The target is a DUF1797 family protein from Aerococcaceae. Its site combines a helical face, where hydrophobic side chains lie among acidic ones, with a neighbouring strand and loop.

Target sequence: MKASVLTGIIQRLETMTKATEEPEVRRFELDGVEKCQVAYIPSEDAFEMTESSTGTIFRFDNVDLVAIEIFDLLG

The binder was a nanobody of 117 residues, starting from this sequence: QLQLVESGGGLVQAGGSLRLSCTASGSPGRMGWFRQGPGKEREFVAVIKISNGNTYYVDSVKGRFTISRDNAKNTLYLQMNSLKSEDTAVYYCAAHPAKSPSRRMYWGKGTRVTVSS

Co-folded model of the target and the binder:
Amino acid sequence: MKASVLTGIIQRLETMTKATEEPEVRRFELDGVEKCQVAYIPSEDAFEMTESSTGTIFRFDNVDLVAIEIFDLLG
Amino acid sequence: QLQLVESGGGLVQAGGSLRLSCTASGSPGRMGWFRQGPGKEREFVAVIKISNGNTYYVDSVKGRFTISRDNAKNTLYLQMNSLKSEDTAVYYCAAHPAKSPSRRMYWGKGTRVTVSS
């Protein structure tokens, strides 16, 4: 189960890099509680993850790392 | 800044084993291995979170590869067992800093693994 969840997260993130009109913010939840929000920043070719519990914003330049971080938060 | 130095690559017959090492300078938050096979894009292999030891693997290597670290040294290992020709690749050590909102990935130069049949 967890491995297929990680693959699904990666695919969602990769789809975000292909958006041409406007970047989307994606929310990731566990049991109805938002754990983070993720946006793709095309000018930087980077993802920005906001951790919901702390408000801390993290910048990633690798899709696999973002996915692993999200997976860890979803637990 | 993180500096990463890999070693341990080589030529091995299918079914054999090889252990890769990576020494990091600085304080990584996660360290891991990626690989790039002939004519392929670089792909994730395995990662370990330094703070708690949690590991994640790509499905194709589960049960065959083990990522670990030496608590007494700042060294990451990848034990590769039951090697297949499909595992032929340049293997890269990668890491991001622990104490920064910037999770920029830093990469080693790579170590070549060739699995012959």

All structures and effects on binding described here were computed rather than measured. Residues are numbered sequentially along each chain, without an antibody numbering scheme.

In the starting model, the binder's Phe44, Val47 and Tyr56 gathered around Ile68 on a target helix. Along that helix, binder Phe34 met Asp64, and binder Arg30 formed salt bridges with Glu69 and Asp72. The nanobody's third binding loop, CDR3, ran beside the target's strand and loop from Phe58 to Asn62.

Round 1 changed methionine 105 to arginine in CDR3, and the variant was predicted to bind much more weakly than the start. Methionine had rested against target Asn62 and Leu65, with a backbone hydrogen bond to Asp61. With arginine, no reliable complex emerged, suggesting that a long, charged side chain suited this partly hydrophobic spot poorly.

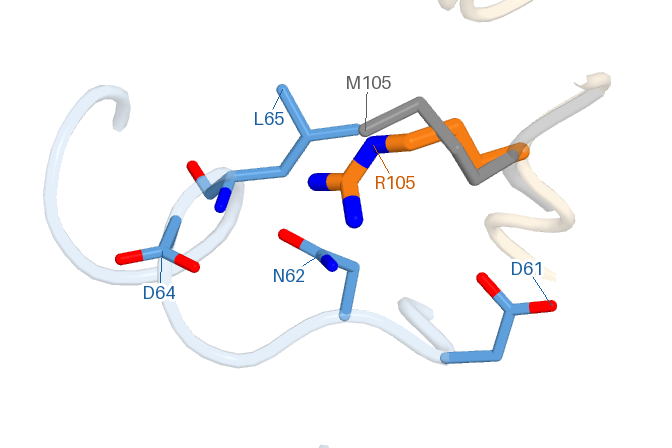
Methionine 105 to arginine, overlaid on the starting pose, with the old side chain gray, the new one orange and target Asp61, Asn62, Asp64 and Leu65 blue. Dashes in these pictures mark polar contacts in a single prediction; the text follows the consensus of the predictions, so the two can differ.

In round 2, histidine 96 to valine weakened predicted binding. Histidine, near the beginning of CDR3, had leaned on target Leu65. Valine hardly reached it, so the shorter side chain may have been the cost.

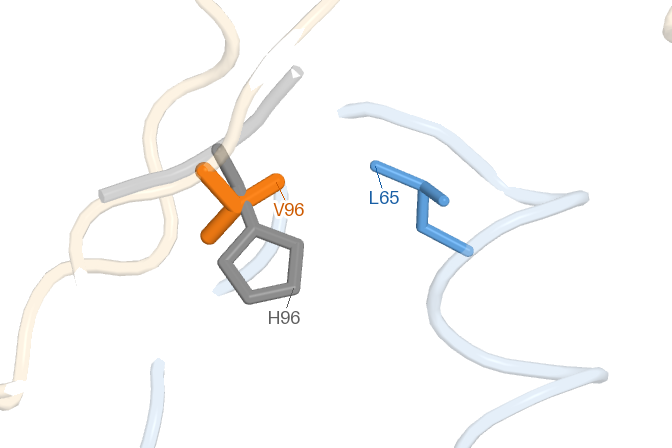
Histidine 96 to valine, beside target Leu65.

Round 3 tried methionine 105 to valine, which was predicted to bind more tightly and became the current lead. Valine kept the backbone bond to target Asp61 and the contacts with Asn62 and Leu65, although binder His96 eased away from Leu65. No new contact explained the gain, but a compact, less flexible side chain may have settled there more easily.

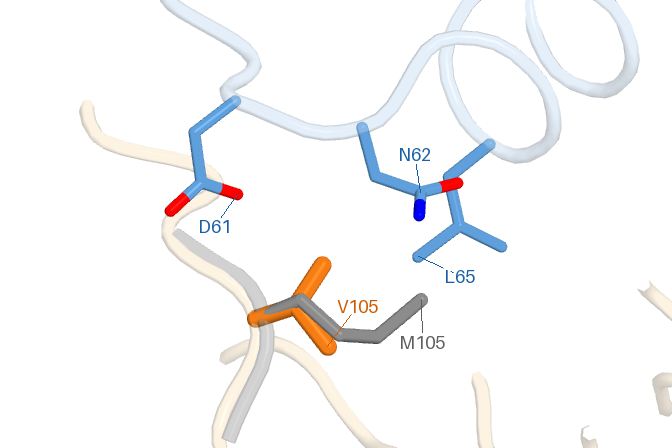
Methionine 105 to valine, with target Asp61, Asn62 and Leu65.

Round 4 combined arginine 30 to isoleucine, valine 47 to isoleucine, tyrosine 56 to histidine and proline 101 to lysine. Predicted binding fell far below that of the current lead. Each new side chain found additional packing, and binder Lys49 paired with target Asp72. However, position 30 lost both salt bridges and position 56 its hydrogen bond to Asp72. Those losses may have outweighed the packing, though no single mutation could be blamed.

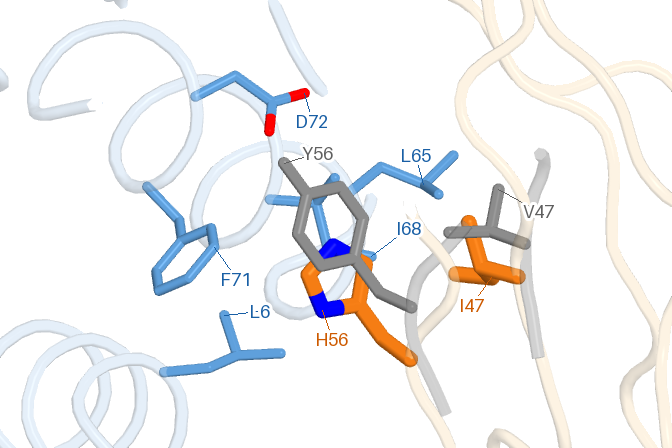
Tyrosine 56 to histidine and valine 47 to isoleucine, with target Leu6, Leu65, Ile68, Phe71 and Asp72.

Valine 105 to lysine, in round 5, was predicted to bind much more weakly. Valine's contacts with target Asp61, Asn62 and Leu65 gave way to an uncertain binding arrangement. As with arginine, a long, positive side chain seemed unwelcome beside Leu65, despite the acidic residues nearby.

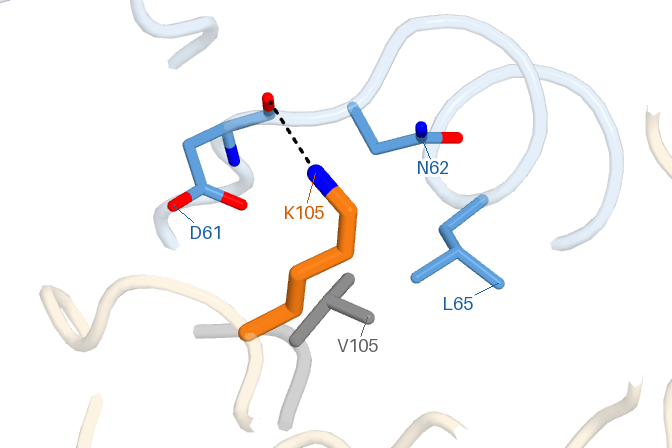
Valine 105 to lysine, with target Asp61, Asn62 and Leu65.

Round 6 changed arginine 103 to glutamine in CDR3, at a large cost to predicted binding. In the current lead, this arginine lay against target Phe58 and Phe60, made a backbone hydrogen bond with Arg59 and formed a salt bridge with Glu69. The variant could not be placed reliably, probably because glutamine lacks both the reach and the charge to link strand and helix.

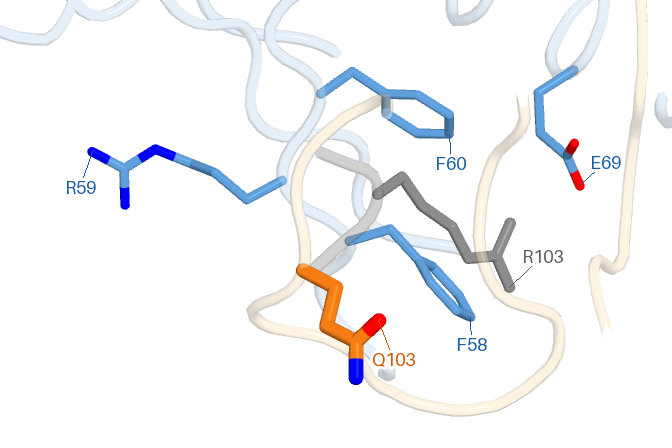
Arginine 103 to glutamine, overlaid on the earlier pose, with target Phe58, Arg59, Phe60 and Glu69.

Round 7 brought together lysine 49 to arginine, tyrosine 56 to aspartate, proline 101 to glycine and arginine 104 to asparagine. The variant was predicted to bind far more weakly and had no dependable pose. Aspartate put a negative charge where tyrosine had touched target Ile68, Phe71 and Asp72, while glycine may have loosened the backbone pairing with target Arg59. The individual effects could not be separated.

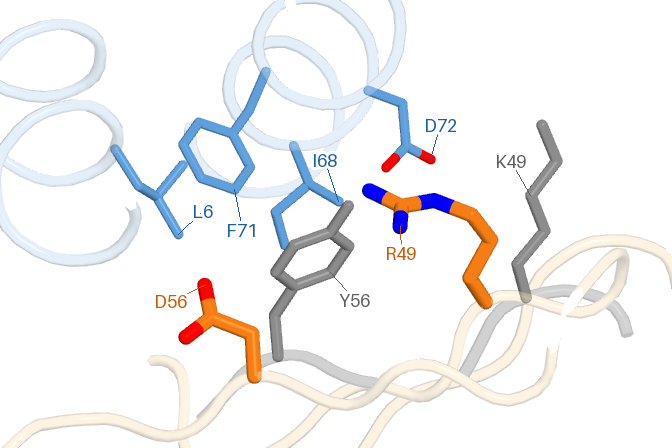
Tyrosine 56 to aspartate and lysine 49 to arginine, overlaid on the earlier pose, with target Leu6, Ile68, Phe71 and Asp72.

In round 8, arginine 30 to asparagine, in CDR1, was predicted to bind more weakly. A hydrogen bond to target Glu69 replaced the salt bridges to Glu69 and Asp72. Binder Lys49 took up both acidic partners, but apparently did not make up for the arginine, and binder Val105 lost touch with target Asn62.

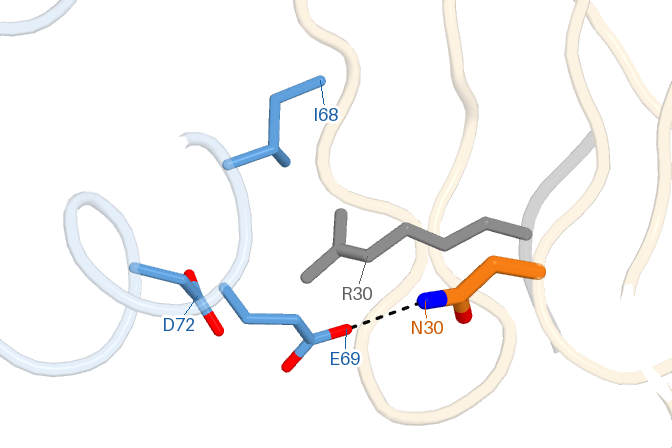
Arginine 30 to asparagine, with target Ile68, Glu69 and Asp72.

Round 9 changed valine 47 to leucine at the edge of CDR2, and predicted binding dropped sharply. Valine had sat against target Ile68, whereas leucine yielded no convincing complex. Both are hydrophobic, and the contacts did not explain so large a difference.

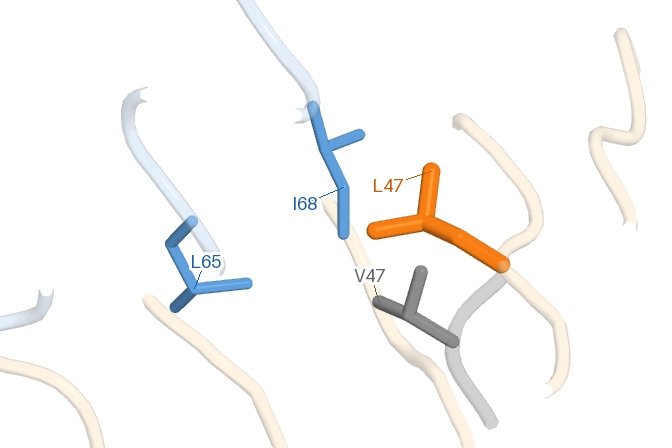
Valine 47 to leucine, with target Leu65 and Ile68.

Serine 102 to aspartate, in round 10, was predicted to bind more tightly and joined Val105 in the current lead. Both the old and new CDR3 residues only grazed target Arg59. Longer-range attraction to that arginine, or an effect on the loop's shape, was plausible, but no salt bridge appeared.

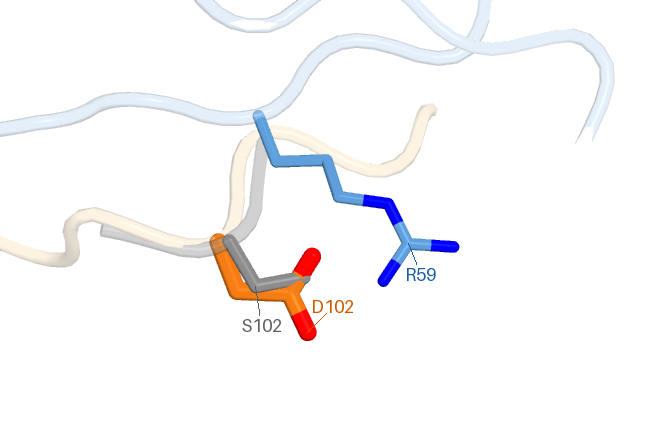
Serine 102 to aspartate, beside target Arg59.

Round 11 changed aspartate 102 to tyrosine, and the variant was predicted to bind much more weakly. Tyrosine pressed against target Arg59, which aspartate had scarcely reached. A small, negative side chain therefore seemed more valuable here than added contact.

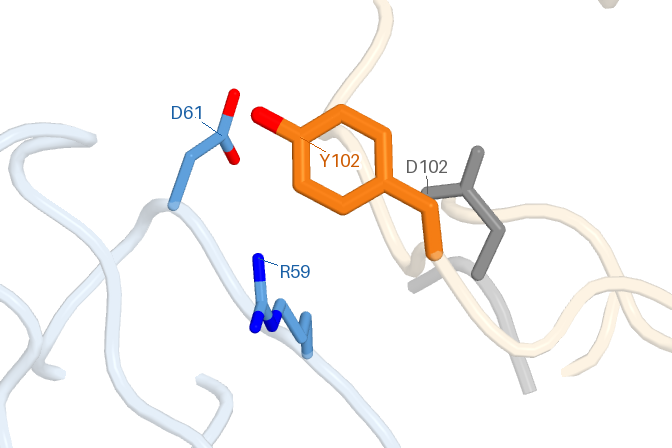
Aspartate 102 to tyrosine, with target Arg59 and Asp61.

Round 12 combined arginine 30 to glutamate, valine 47 to tyrosine, proline 101 to alanine and arginine 104 to leucine. Predicted binding was far weaker. Binder Tyr47 reached target Leu65 and binder Leu104 met target Asp61, but alanine lost proline's contact with target Phe58. Glutamate made no lasting contact where arginine had bridged to target Glu69 and Asp72, although binder Lys49 again paired with them. Charge repulsion was a likely contributor, though it was not tested alone.

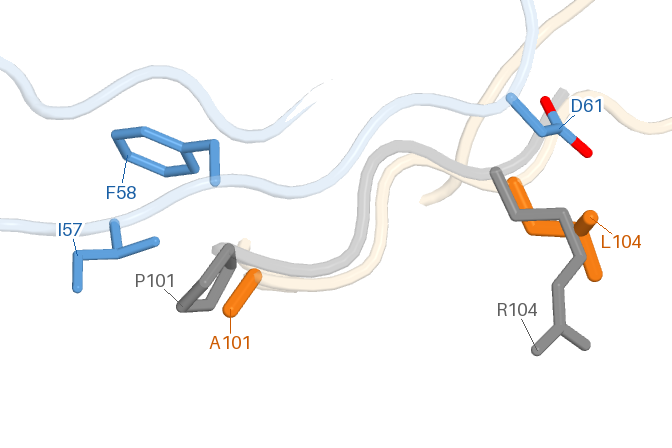
Proline 101 to alanine and arginine 104 to leucine, with target Ile57, Phe58 and Asp61.

Round 13 introduced arginine 30 to asparagine, lysine 49 to histidine, tyrosine 56 to glutamine and valine 105 to arginine. This design was predicted to bind much more weakly, and its placement was uncertain. It included two substitutions already unfavorable alone and removed the lysine that had covered target Glu69 and Asp72 when binder Arg30 was absent.

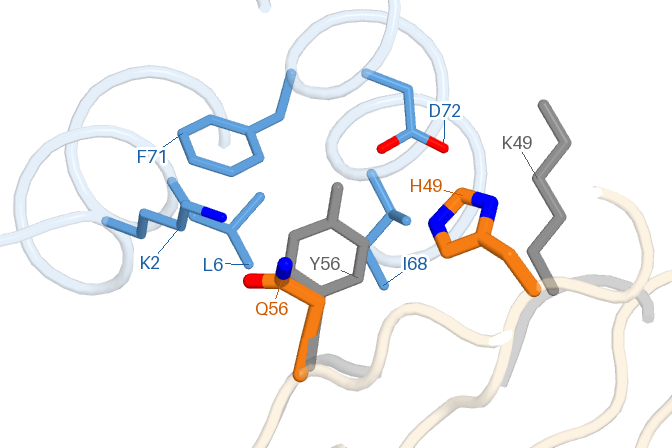
Tyrosine 56 to glutamine and lysine 49 to histidine, overlaid on the earlier pose, with target Lys2, Leu6, Ile68, Phe71 and Asp72.

In round 14, isoleucine 50 to leucine, histidine 96 to glutamine, proline 97 to glycine and valine 105 to threonine together weakened predicted binding. Glutamine packed against target Leu65, and threonine added a hydrogen bond to target Asp61 while losing Asn62. Binder positions 50 and 97 had no stable target contact before or after, so any effect there was presumably indirect. The extra hydrogen bond did not ensure a better design.

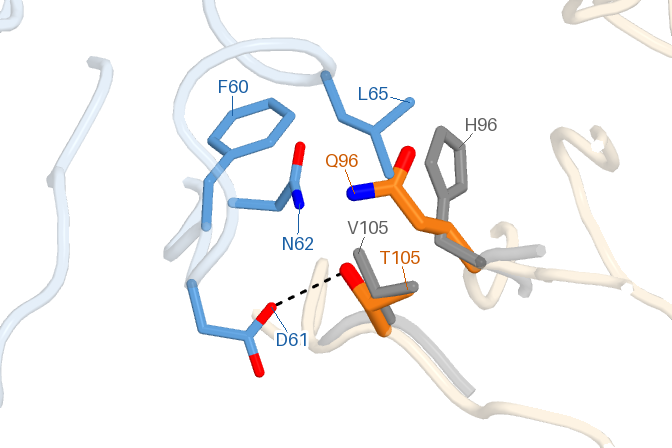
Valine 105 to threonine and histidine 96 to glutamine, with target Phe60, Asp61, Asn62 and Leu65.

Round 15 combined valine 47 to phenylalanine, tyrosine 56 to asparagine, histidine 96 to isoleucine and proline 97 to arginine. The variant was predicted to bind more tightly, and all four mutations entered the current lead. Binder Phe47 spanned target Leu65 and Ile68, and binder Ile96 restored packing on Leu65, while Arg97 made no persistent contact. Asparagine gave up tyrosine's contacts with target Phe71 and Asp72 but kept Ile68 and reached Leu6. Nearby, binder Phe44 also met Leu6, and binder Asp59 gained hydrogen bonds to target Ser4. Fuller coverage of the hydrophobic face may explain the gain, which belonged to the set as a whole.

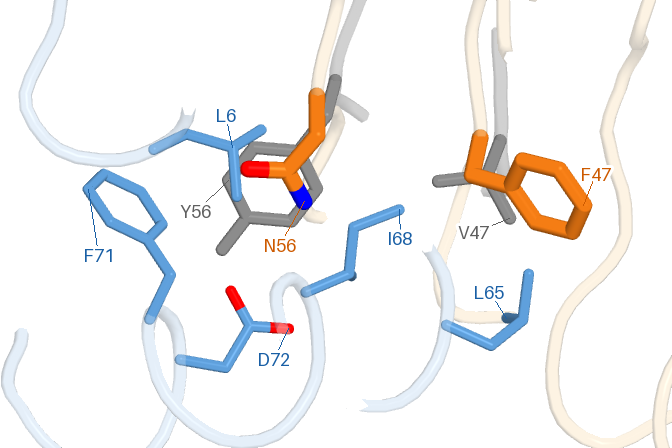
Tyrosine 56 to asparagine and valine 47 to phenylalanine, with target Leu6, Leu65, Ile68, Phe71 and Asp72.

Asparagine 56 to leucine, in round 16, was predicted to bind more weakly. This residue at the far end of CDR2 stayed on target Ile68 but exchanged Leu6 for Phe71, and binder Asp59 lost its hydrogen bonds to target Ser4 and Thr7. Asparagine may have allowed a closer approach to the target's N-terminal region.

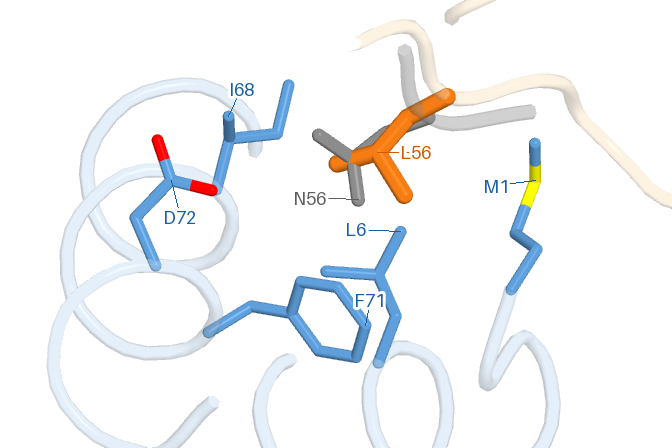
Asparagine 56 to leucine, with target Met1, Leu6, Ile68, Phe71 and Asp72.

Round 17 changed serine 100 to arginine in CDR3, which greatly weakened predicted binding. Serine had only brushed target Phe58, yet the variant gave no well-defined complex. Crowding, or repulsion from target Arg59, might have disturbed the loop.

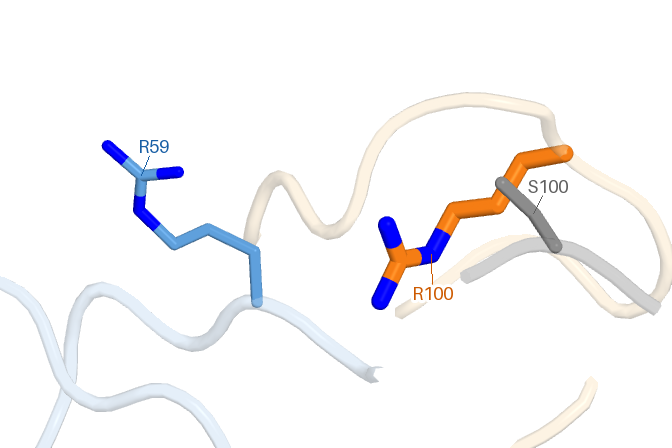
Serine 100 to arginine, overlaid on the earlier pose, beside target Arg59.

In round 18, aspartate 102 to asparagine was predicted to bind far more weakly. Although aspartate had made only glancing contact with target Arg59, its replacement left the binder without a trustworthy pose. The two side chains are similar in size, which strengthened the inference that the negative charge mattered.

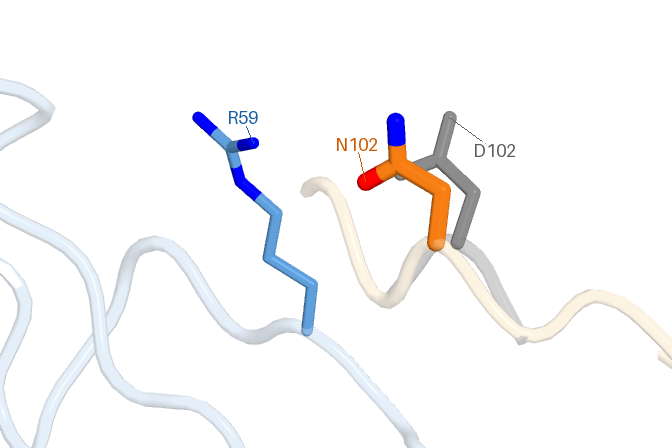
Aspartate 102 to asparagine, beside target Arg59.

Round 19 tried arginine 30 to histidine, and predicted binding fell steeply. Arginine had held salt bridges to target Glu69 and Asp72, whereas the variant could not be positioned with confidence. Histidine, shorter and mostly uncharged, probably could not serve that acidic pair.

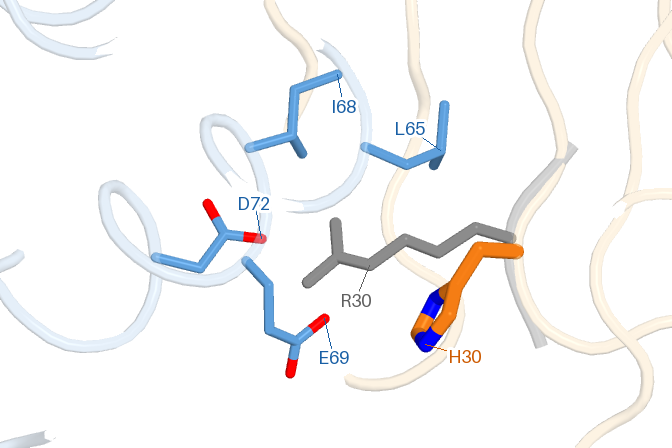
Arginine 30 to histidine, overlaid on the earlier pose, with target Leu65, Ile68, Glu69 and Asp72.

The best design overall was the lead from round 15, carrying Phe47, Asn56, Ile96, Arg97, Asp102 and Val105. It was predicted to bind much more tightly than the start, with a confidently modelled interface.

Final sequence: QLQLVESGGGLVQAGGSLRLSCTASGSPGRMGWFRQGPGKEREFVAFIKISNGNTNYVDSVKGRFTISRDNAKNTLYLQMNSLKSEDTAVYYCAAIRAKSPDRRVYWGKGTRVTVSS

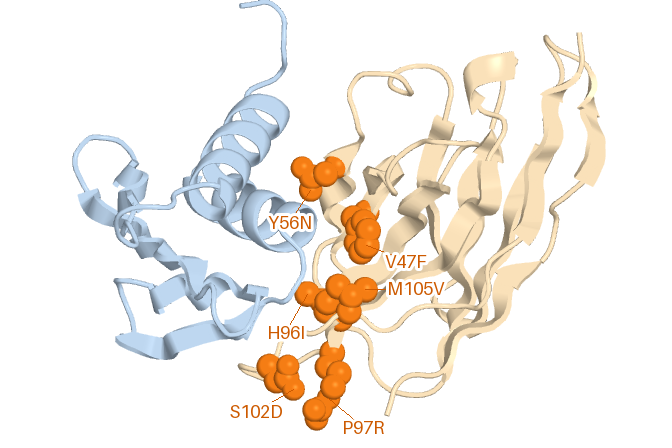
The whole final complex, with the target pale blue, the binder pale orange and the side chains that differ from the start as orange spheres.

For this target, the predictions favored hydrophobic cover over Leu6, Leu65 and Ile68, supplied by the binder's Phe34, Phe44, Phe47 and Ile96 and a compact valine at 105. They favored arginine at binder positions 30 and 103, the first pairing with target Glu69 and Asp72, the second reaching Glu69 while lying against Phe58 and Phe60. Along the strand, binder Pro101 and Arg103 made backbone hydrogen bonds with target Arg59, with aspartate preferred between them at 102. Asparagine was preferred to leucine at binder position 56, alongside hydrogen bonds from binder Asp59 to target Ser4 and Thr7.

The predictions argued against replacing either key arginine, putting long, positive side chains at binder positions 100 or 105, neutralizing 102 or using leucine at 47. Extra contacts alone were a poor guide, and the mutations at 47, 56, 96 and 97 were favored as a group, so they are best carried together.